Interviewer: The surface our nanobody covers is a mostly helical patch of a PIN domain-containing protein from Bacteroidota, mixing hydrophobic and charged side chains.

The target is: MDRIFVDTDVIIDLLIDRKPFSDQAAIILSLSEYGNFKVYVSALTFANCYYILRKFSSHQKVISKLVQLSQIVEIMNVTKESILYSLHSSFKDFEDSIQHETAKSDTQIKLLITRNIKDYRKSNLSILSPEDYLKSL

The starting nanobody is: QVQLQESGGGLVQPGGSLRLSCAASGSIFSKFLMGWYRQAPGKQRELVAAISPRGTIYYADSVKGRFTISRDNAKNTVYLQMNSLKPEDTAVYYCTATSFALLERYWGQGTQVTVSS

In silico complex, binder last:
């Protein structure tokens, strides 16, 4: 079973139904639920999703969405090493560096899914948009 | 509250065609990712085809070029046209409606498709 890392922005697109991007994210998560591959996210994704979703919904509704998400994805630790590396990295976006280092911490993760492909250009991971990943299936 | 009802299954010869329909009642159909899953005896359930509210489509490799998914939002119905059927397409086919944003997911009861001589 393949292990794919999905960045925070793709998960946010799904949870807030941001069109057209939520369409691709919904298909990807549906495929992962029944064992085609397993989706991995950073622990930081949950904190960021809560922050964003609380702007639109009650605590109870946001927690319900996050509980559902936790049943579908694998949550990866964000380590001290990932933070310290990211403080000195050439990434323009600090959060993207943290997500990249988190994905690299599992050597079975070969693919990172993001809409911000340019931010990961120097990565040795395969970097695909949600749309391009779905076309490759 | 959404209820899904599949129809159109049955027994068909190899090379034949069937058209599955899934009628949705209740909620706003147009906001849901609609999908067809299948499950053969002793096997895992697999996503066969899906169609998003804006028309993004997915097909499993095993059915590409033979199956066509479509949706009619006015009738709250999703269809699966299955052509060039093979014995390995024999399964119970399930319709689904999913919205991660609304926290809603529904399954139909399933319809049997049997491809045999």
């Amino acid at each position: 079973m393949d292990r794919i890392f999905v960045d925070t922005d793709v998960i946010i697109d799904l949870l807030i139904d941001r069109k057209p991007f939520s369409d691709q994210a919904a298909i990807i998560l549906s495929l992962s639920e029944y064992g085609n591959f397993k989706v991995y996210v950073s622990a930081l994704t949950f904190a960021n999703c809560y922050y964003i979703l609380r702007k639109f919904s009650s605590h109870q509704k946001v927690i319900s969405k996050l509980v559902q998400l936790s049943q579908i994805v694998e949550i990866m630790n964000v380590t001290k090493e990932s933070i310290l590396y990211s403080l000195h990295s050439s990434f323009k976006d600090f959060e993207d560096s943290i997500q990249h280092e988190t994905a690299k911490s599992d050597t079975q993760i070969k693919l990172l899914i993001t809409r911000n492909i340019k931010d990961y250009r120097k990565s040795n991971l395969s970097i695909l948009s949600p749309e391009d990943y779905l076309k490759s299936l | 509250q959404v209820q899904l009802q599949e129809s159109g299954g049955g027994l068909v010869q190899p090379g034949g065609s069937l058209r599955l329909s899934c009628a949705a009642s209740g909620s706003i159909f147009s906001k849901f990712l609609m999908g067809w899953y299948r499950q053969a005896p002793g096997k895992q359930r697999e996503l066969v085809a899906a169609i998003s509210p804006r028309g993004t489509i997915y097909y499993a490799d095993s059915v590409k070029g033979r199956f066509t998914i479509s949706r009619d939002n006015a009738k709250n119905t999703v269809y699966l046209q299955m052509n060039s059927l093979k014995p390995e397409d024999t399964a119970v086919y399930y319709c689904t409606a999913t919205s991660f944003a609304l926290l809603e997911r529904y399954w139909g009861q399933g319809t049997q498709v049997t491809v045999s001589s």

How are its mutants judged?

Designer: Every structure and outcome is a computed prediction, with no lab measurement behind it. Each mutant is compared with the parent, the best design so far. Numbering runs sequentially along each chain, without an antibody scheme.

Interviewer: What happens with the nanobody replacements R54->L/F100->V/L103->I?

Designer: In CDR2, R54 lies against target K19, P20 and D23. In CDR3, F100 touches target L14, A26, L29 and I72, and L103 meets target S64, K65 and Q68. Predicted binding is far weaker, with no reliable placement of the nanobody. Lost packing is plausible, but no single replacement can be blamed.

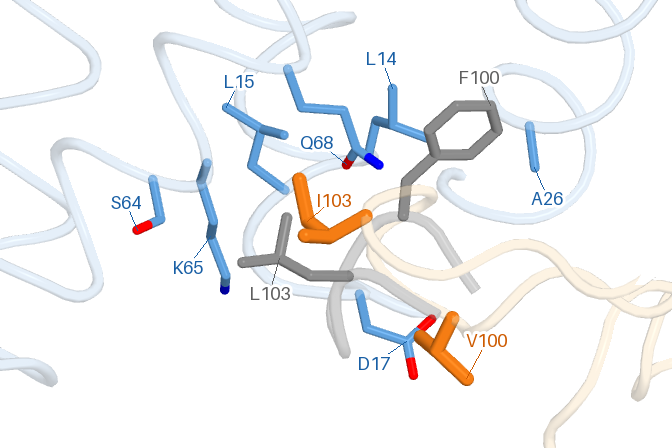
F100->V/L103->I on the parent's pose near target L14, A26 and K65, with old side chains gray, new ones orange and target residues blue. Throughout, dashed lines are the polar contacts of just the one model drawn; the text follows the consensus of the predictions, so the two can differ.

Interviewer: And L33->F/R54->E/T56->L?

Designer: L33 in CDR1 rests on target A26 and I27, T56 in CDR2 on I27, and R54 beside target D23. This mutant's predicted binding is much weaker, and its position is uncertain. The glutamate may repel D23, or the larger neighbours may crowd the helix.

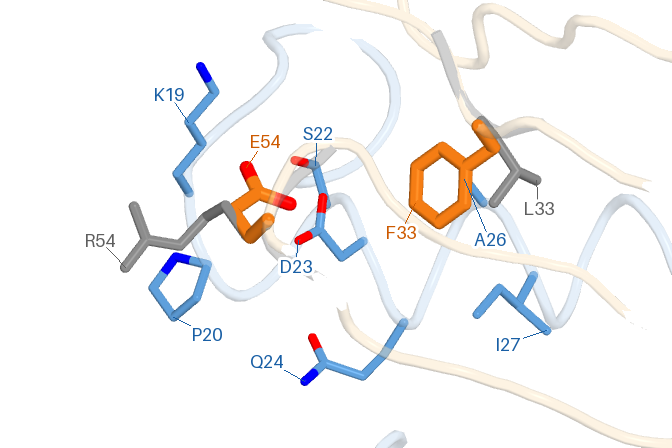
L33->F/R54->E on the parent's pose, near target D23, A26 and I27.

Interviewer: What about S52->R/R54->N/Y58->F, all in CDR2?

Designer: S52 hydrogen-bonds to target D23, which R54 also touches, while Y58 covers target I27, L31 and L137. Binding is predicted to be far weaker. No dependable complex emerges; perhaps arginine is too large for the serine's place.

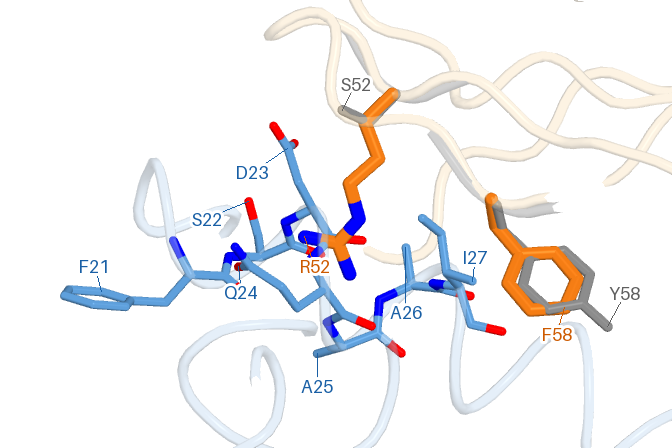
S52->R/Y58->F on the parent's pose, beside target D23 and I27.

Interviewer: How does F100->D/L103->I fare?

Designer: F100 occupies the hydrophobic patch around target L14 and L29, and L103 lies along target K65 and Q68. Predicted binding weakens greatly, and the new contacts are uncertain. Burying a charge in that patch is probably costly, though the isoleucine may contribute.

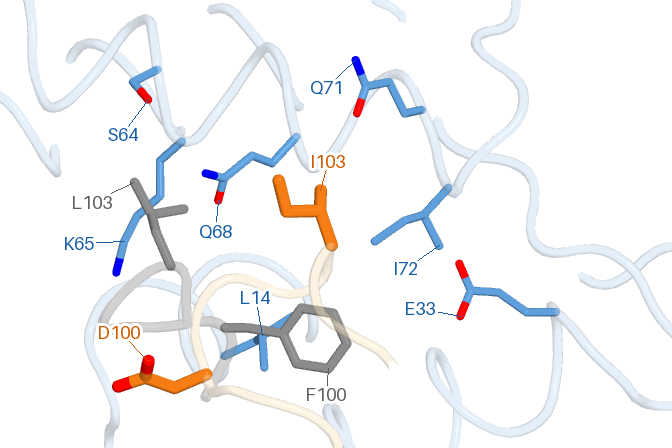
F100->D/L103->I with target L14, K65, Q68 and I72.

Interviewer: And F100->G alone?

Designer: This removes the ring that meets target L14, A26, L29 and I72. The result is far weaker predicted binding, without a trustworthy pose. The loss here belongs to one position, probably because glycine leaves the patch unfilled and loosens the loop.

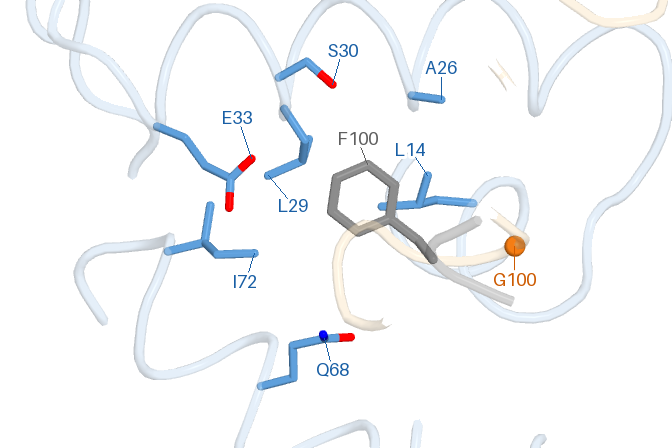
F100->G on the parent's pose, among target L14, A26, L29 and I72.

Interviewer: What does T98->R/L102->E/L103->F do?

Designer: Of these CDR3 residues, only L103 has steady contacts, with target S64, K65 and Q68. Predicted binding is stronger, and this mutant becomes the parent. R98 forms a salt bridge with target E33, E102 grazes target K65, and F103 lies against target L15, K65, Q68 and L69. F100 also reaches target E33, while binder A101 leaves target D17. Charge pairing and broader hydrophobic contact may both help.

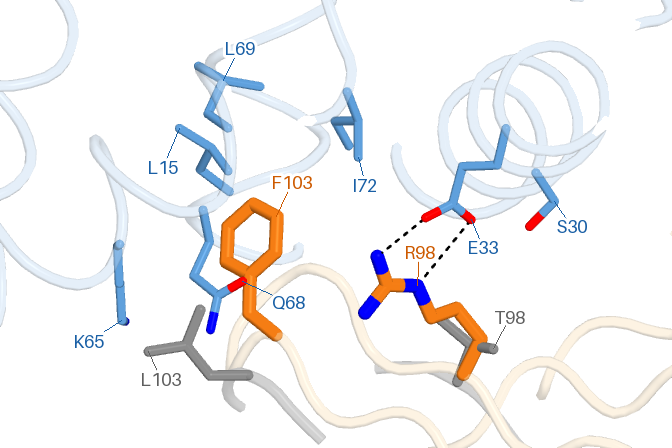
T98->R/L103->F with target L15, E33, K65 and L69.

Interviewer: What comes of P53->T/T56->R/R98->Y?

Designer: P53 in CDR2 only brushes target D23, T56 touches target I27, and R98 pairs with target E33. Predicted binding is much weaker, leaving no credible arrangement to inspect. Losing the salt bridge or disturbing CDR2 could be responsible.

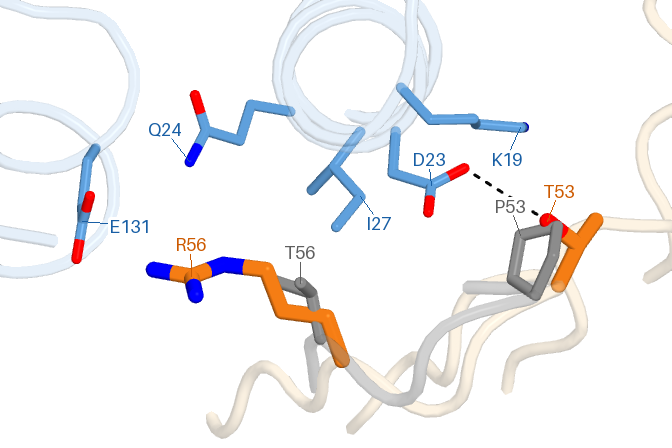
P53->T/T56->R near target D23, Q24 and I27.

Interviewer: And P53->K/F100->Y/A101->F?

Designer: P53 is at the edge of target D23, F100 fills its hydrophobic patch, and A101's backbone hydrogen-bonds to target K65. The mutant has weaker predicted binding. K53 forms a salt bridge with target D17, and F101 meets target L15, I16 and D17. Y100 hydrogen-bonds to target D23 but leaves L29, E33 and I72. The new contacts apparently fail to compensate for the displaced ring.

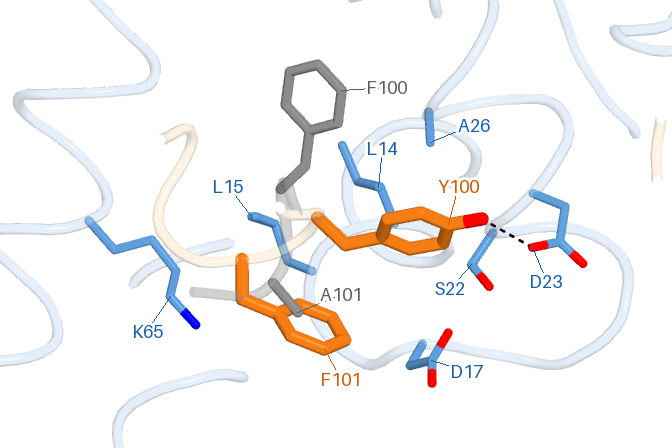
F100->Y/A101->F with target L14, L15, D17 and D23.

Interviewer: How about S52->R/Y58->I/F103->I?

Designer: S52 bonds to target D23, Y58 lies over target I27 and L31, and F103 spans target L15, K65, Q68 and L69. Computed binding is far weaker, and the docking is unreliable. Crowding at position 52 and the loss of two aromatic surfaces are both possible causes.

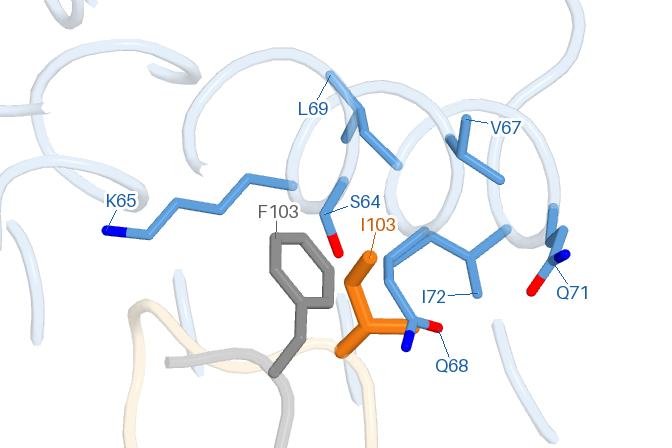
F103->I on the parent's pose, beside target K65, Q68 and L69.

Interviewer: What happens with F100->S?

Designer: The parent's ring contacts target L14, A26, L29, E33 and I72. Without it, predicted binding is far weaker. S100 hydrogen-bonds to target D17, and F103 shifts onto target L14 and I72, but neither seems to substitute for phenylalanine filling the patch.

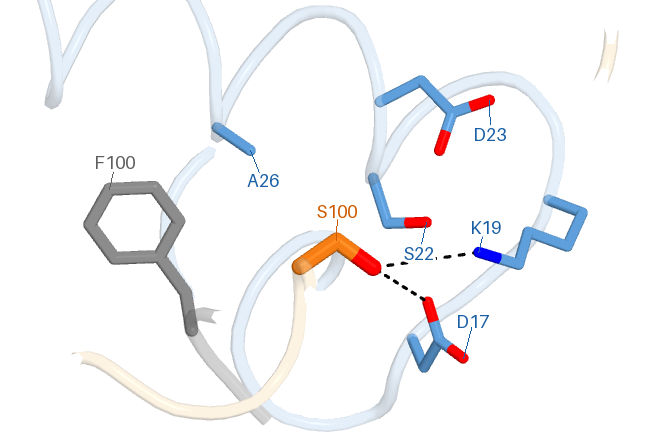
F100->S near target D17, D23 and A26, with the parent laid onto the mutant's pose.

Interviewer: And F103->M?

Designer: F103 sits against target L15, K65, Q68 and L69. With methionine, predicted binding is stronger, so the replacement is carried forward. M103 keeps those contacts except L15, which does not explain the gain. A flexible side chain may simply fit the helix more comfortably.

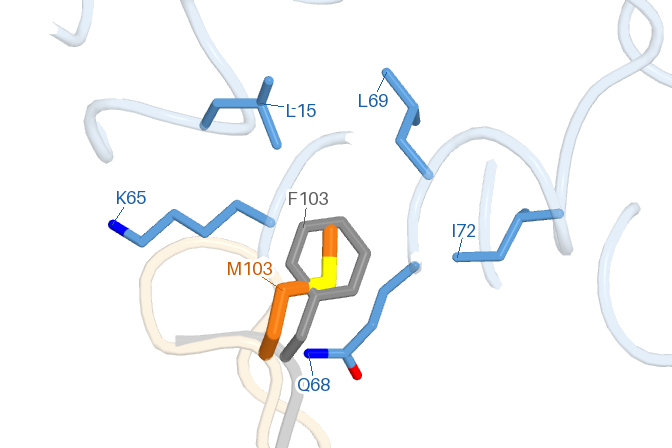
F103->M with target L15, K65, Q68 and L69.

Interviewer: What does L33->R/R54->S give?

Designer: L33 covers target A26 and I27. In this parent, R54 forms a salt bridge with target D23 and bonds to the backbone of target P20, though it is near the like-charged K19. Predicted binding becomes much weaker. R33 only skims the helix, S54 has no stable contact, and T56 loses target I27, suggesting that this side of the interface loosens.

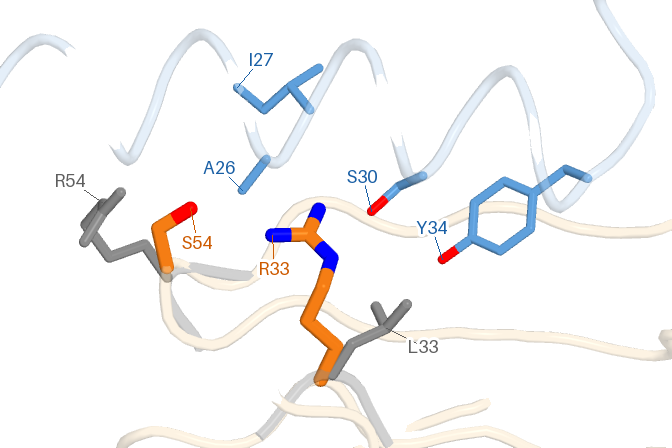
L33->R/R54->S near target A26, I27 and S30, with the parent laid onto the mutant's pose.

Interviewer: How does Y58->W/S99->F compare?

Designer: Y58 now touches target I27 and L31, while S99 in CDR3 has no steady partner. Stronger predicted binding makes this mutant the parent. W58 extends to target L137, F99 rests against target D17, and E102 gains a salt bridge with target K65. The larger rings probably cover more surface, though their contributions cannot be separated.

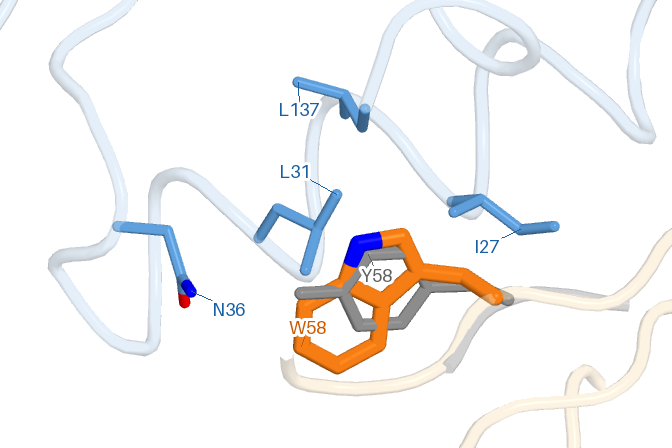
Y58->W with target I27, L31 and L137.

Interviewer: What about E102->Y?

Designer: E102 makes that salt bridge with target K65. Predicted binding is essentially unchanged, and the parent stays. Y102 hardly reaches K65, so the bridge appears dispensable.

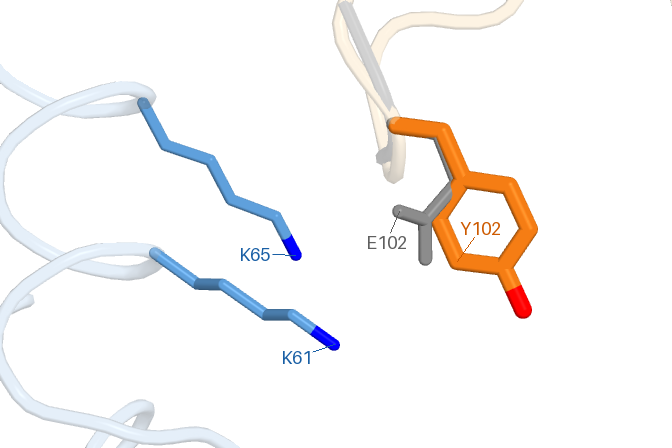
E102->Y beside target K61 and K65.

Interviewer: And L33->Y/S52->A/R54->Y?

Designer: L33 meets target A26 and I27, S52 bonds to target D23, and R54 lies along target K19, P20 and D23. Binding is predicted to be weaker. Y33 adds target S30 and Y54 hydrogen-bonds to target D17, but A52 lacks the serine's bond, and F100 loses target S30 and E33. Those losses may outweigh the additions.

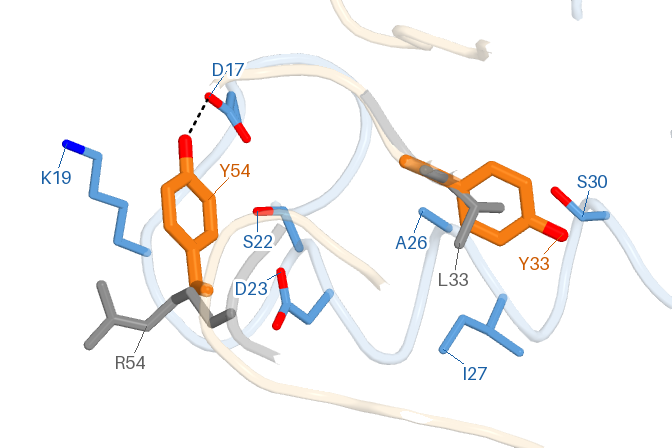
L33->Y/R54->Y with target D17, D23, I27 and S30.

Interviewer: What about E102->L?

Designer: Again the replacement removes the glutamate paired with target K65. This time predicted binding is far weaker. L102 scarcely touches K65, W58 loses target L137, and F100 loses target S30 and E33. Since tyrosine also gives up the salt bridge, that loss alone is no explanation. A purely nonpolar side chain here may change how the loop sits.

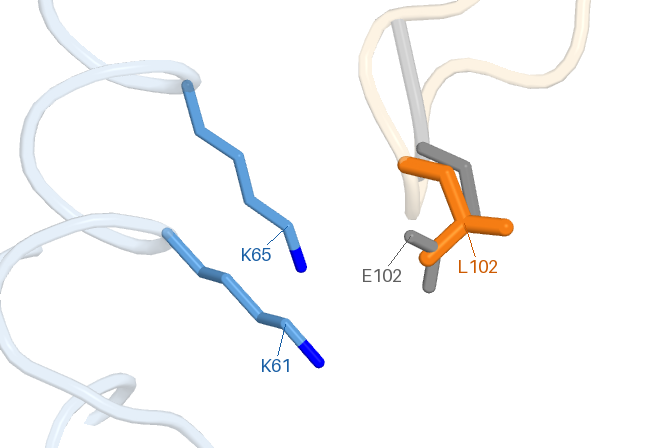
E102->L beside target K61 and K65.

Interviewer: How does S52->Y/G55->N/W58->V fare?

Designer: In CDR2, S52 bonds to target D23, G55 brushes it, and W58 covers target I27, L31 and L137. Predicted binding is much weaker. Y52 bonds to D23's backbone and touches I27, but N55 has no steady contact, V58 keeps only I27, and R54 loses D23. Bulk at 52 may displace the loop, while valine probably covers too little.

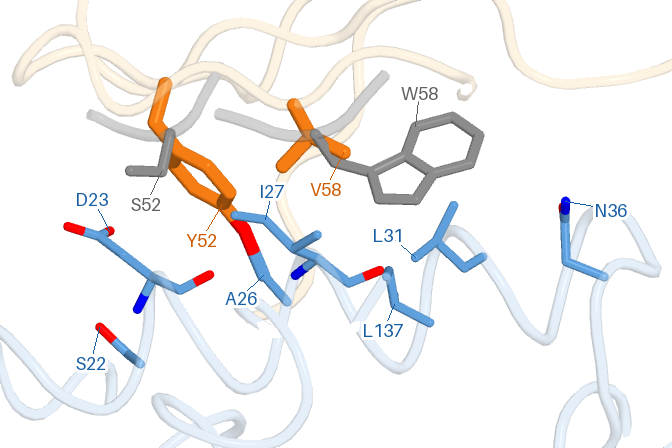
S52->Y/W58->V with target D23, I27, L31 and L137.

Interviewer: Which design is best overall?

Designer: The one carrying Y58->W/T98->R/S99->F/L102->E/L103->M. Its predicted binding is far stronger than the start's, and its interface is confidently modelled.

Its sequence is: QVQLQESGGGLVQPGGSLRLSCAASGSIFSKFLMGWYRQAPGKQRELVAAISPRGTIWYADSVKGRFTISRDNAKNTVYLQMNSLKPEDTAVYYCTARFFAEMERYWGQGTQVTVSS

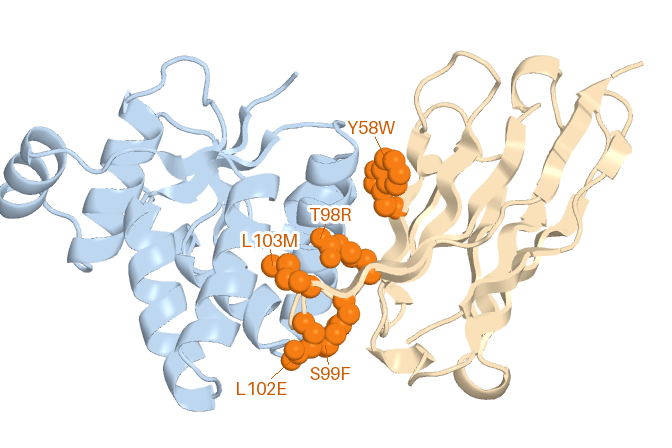
The final complex, with the target pale blue, the binder pale orange and side chains that differ from the start as orange spheres.

Interviewer: What does this target want from a binder?

Designer: The predictions most clearly favor phenylalanine at binder position 100, against target L14, A26, L29 and I72, and methionine over phenylalanine at 103, along target K65, Q68 and L69. Position 102 accepts glutamate or tyrosine. With support only from combined replacements, they also favor a large aromatic at 58 over target I27, L31 and L137, another ring at 99, and arginine at 98, which joins binder R105 in pairing with target E33.

They favor keeping hydrophobic L33 on target A26 and I27, and small, hydrogen-bonding S52 and long R54 beside target D23, although none is changed alone. Framework Y37, R45 and L47 meet target Y34 but remain untested. The choices to avoid are small or polar residues at 100, leucine at 102 and, less certainly, bulk at 52 or a smaller side chain at 58.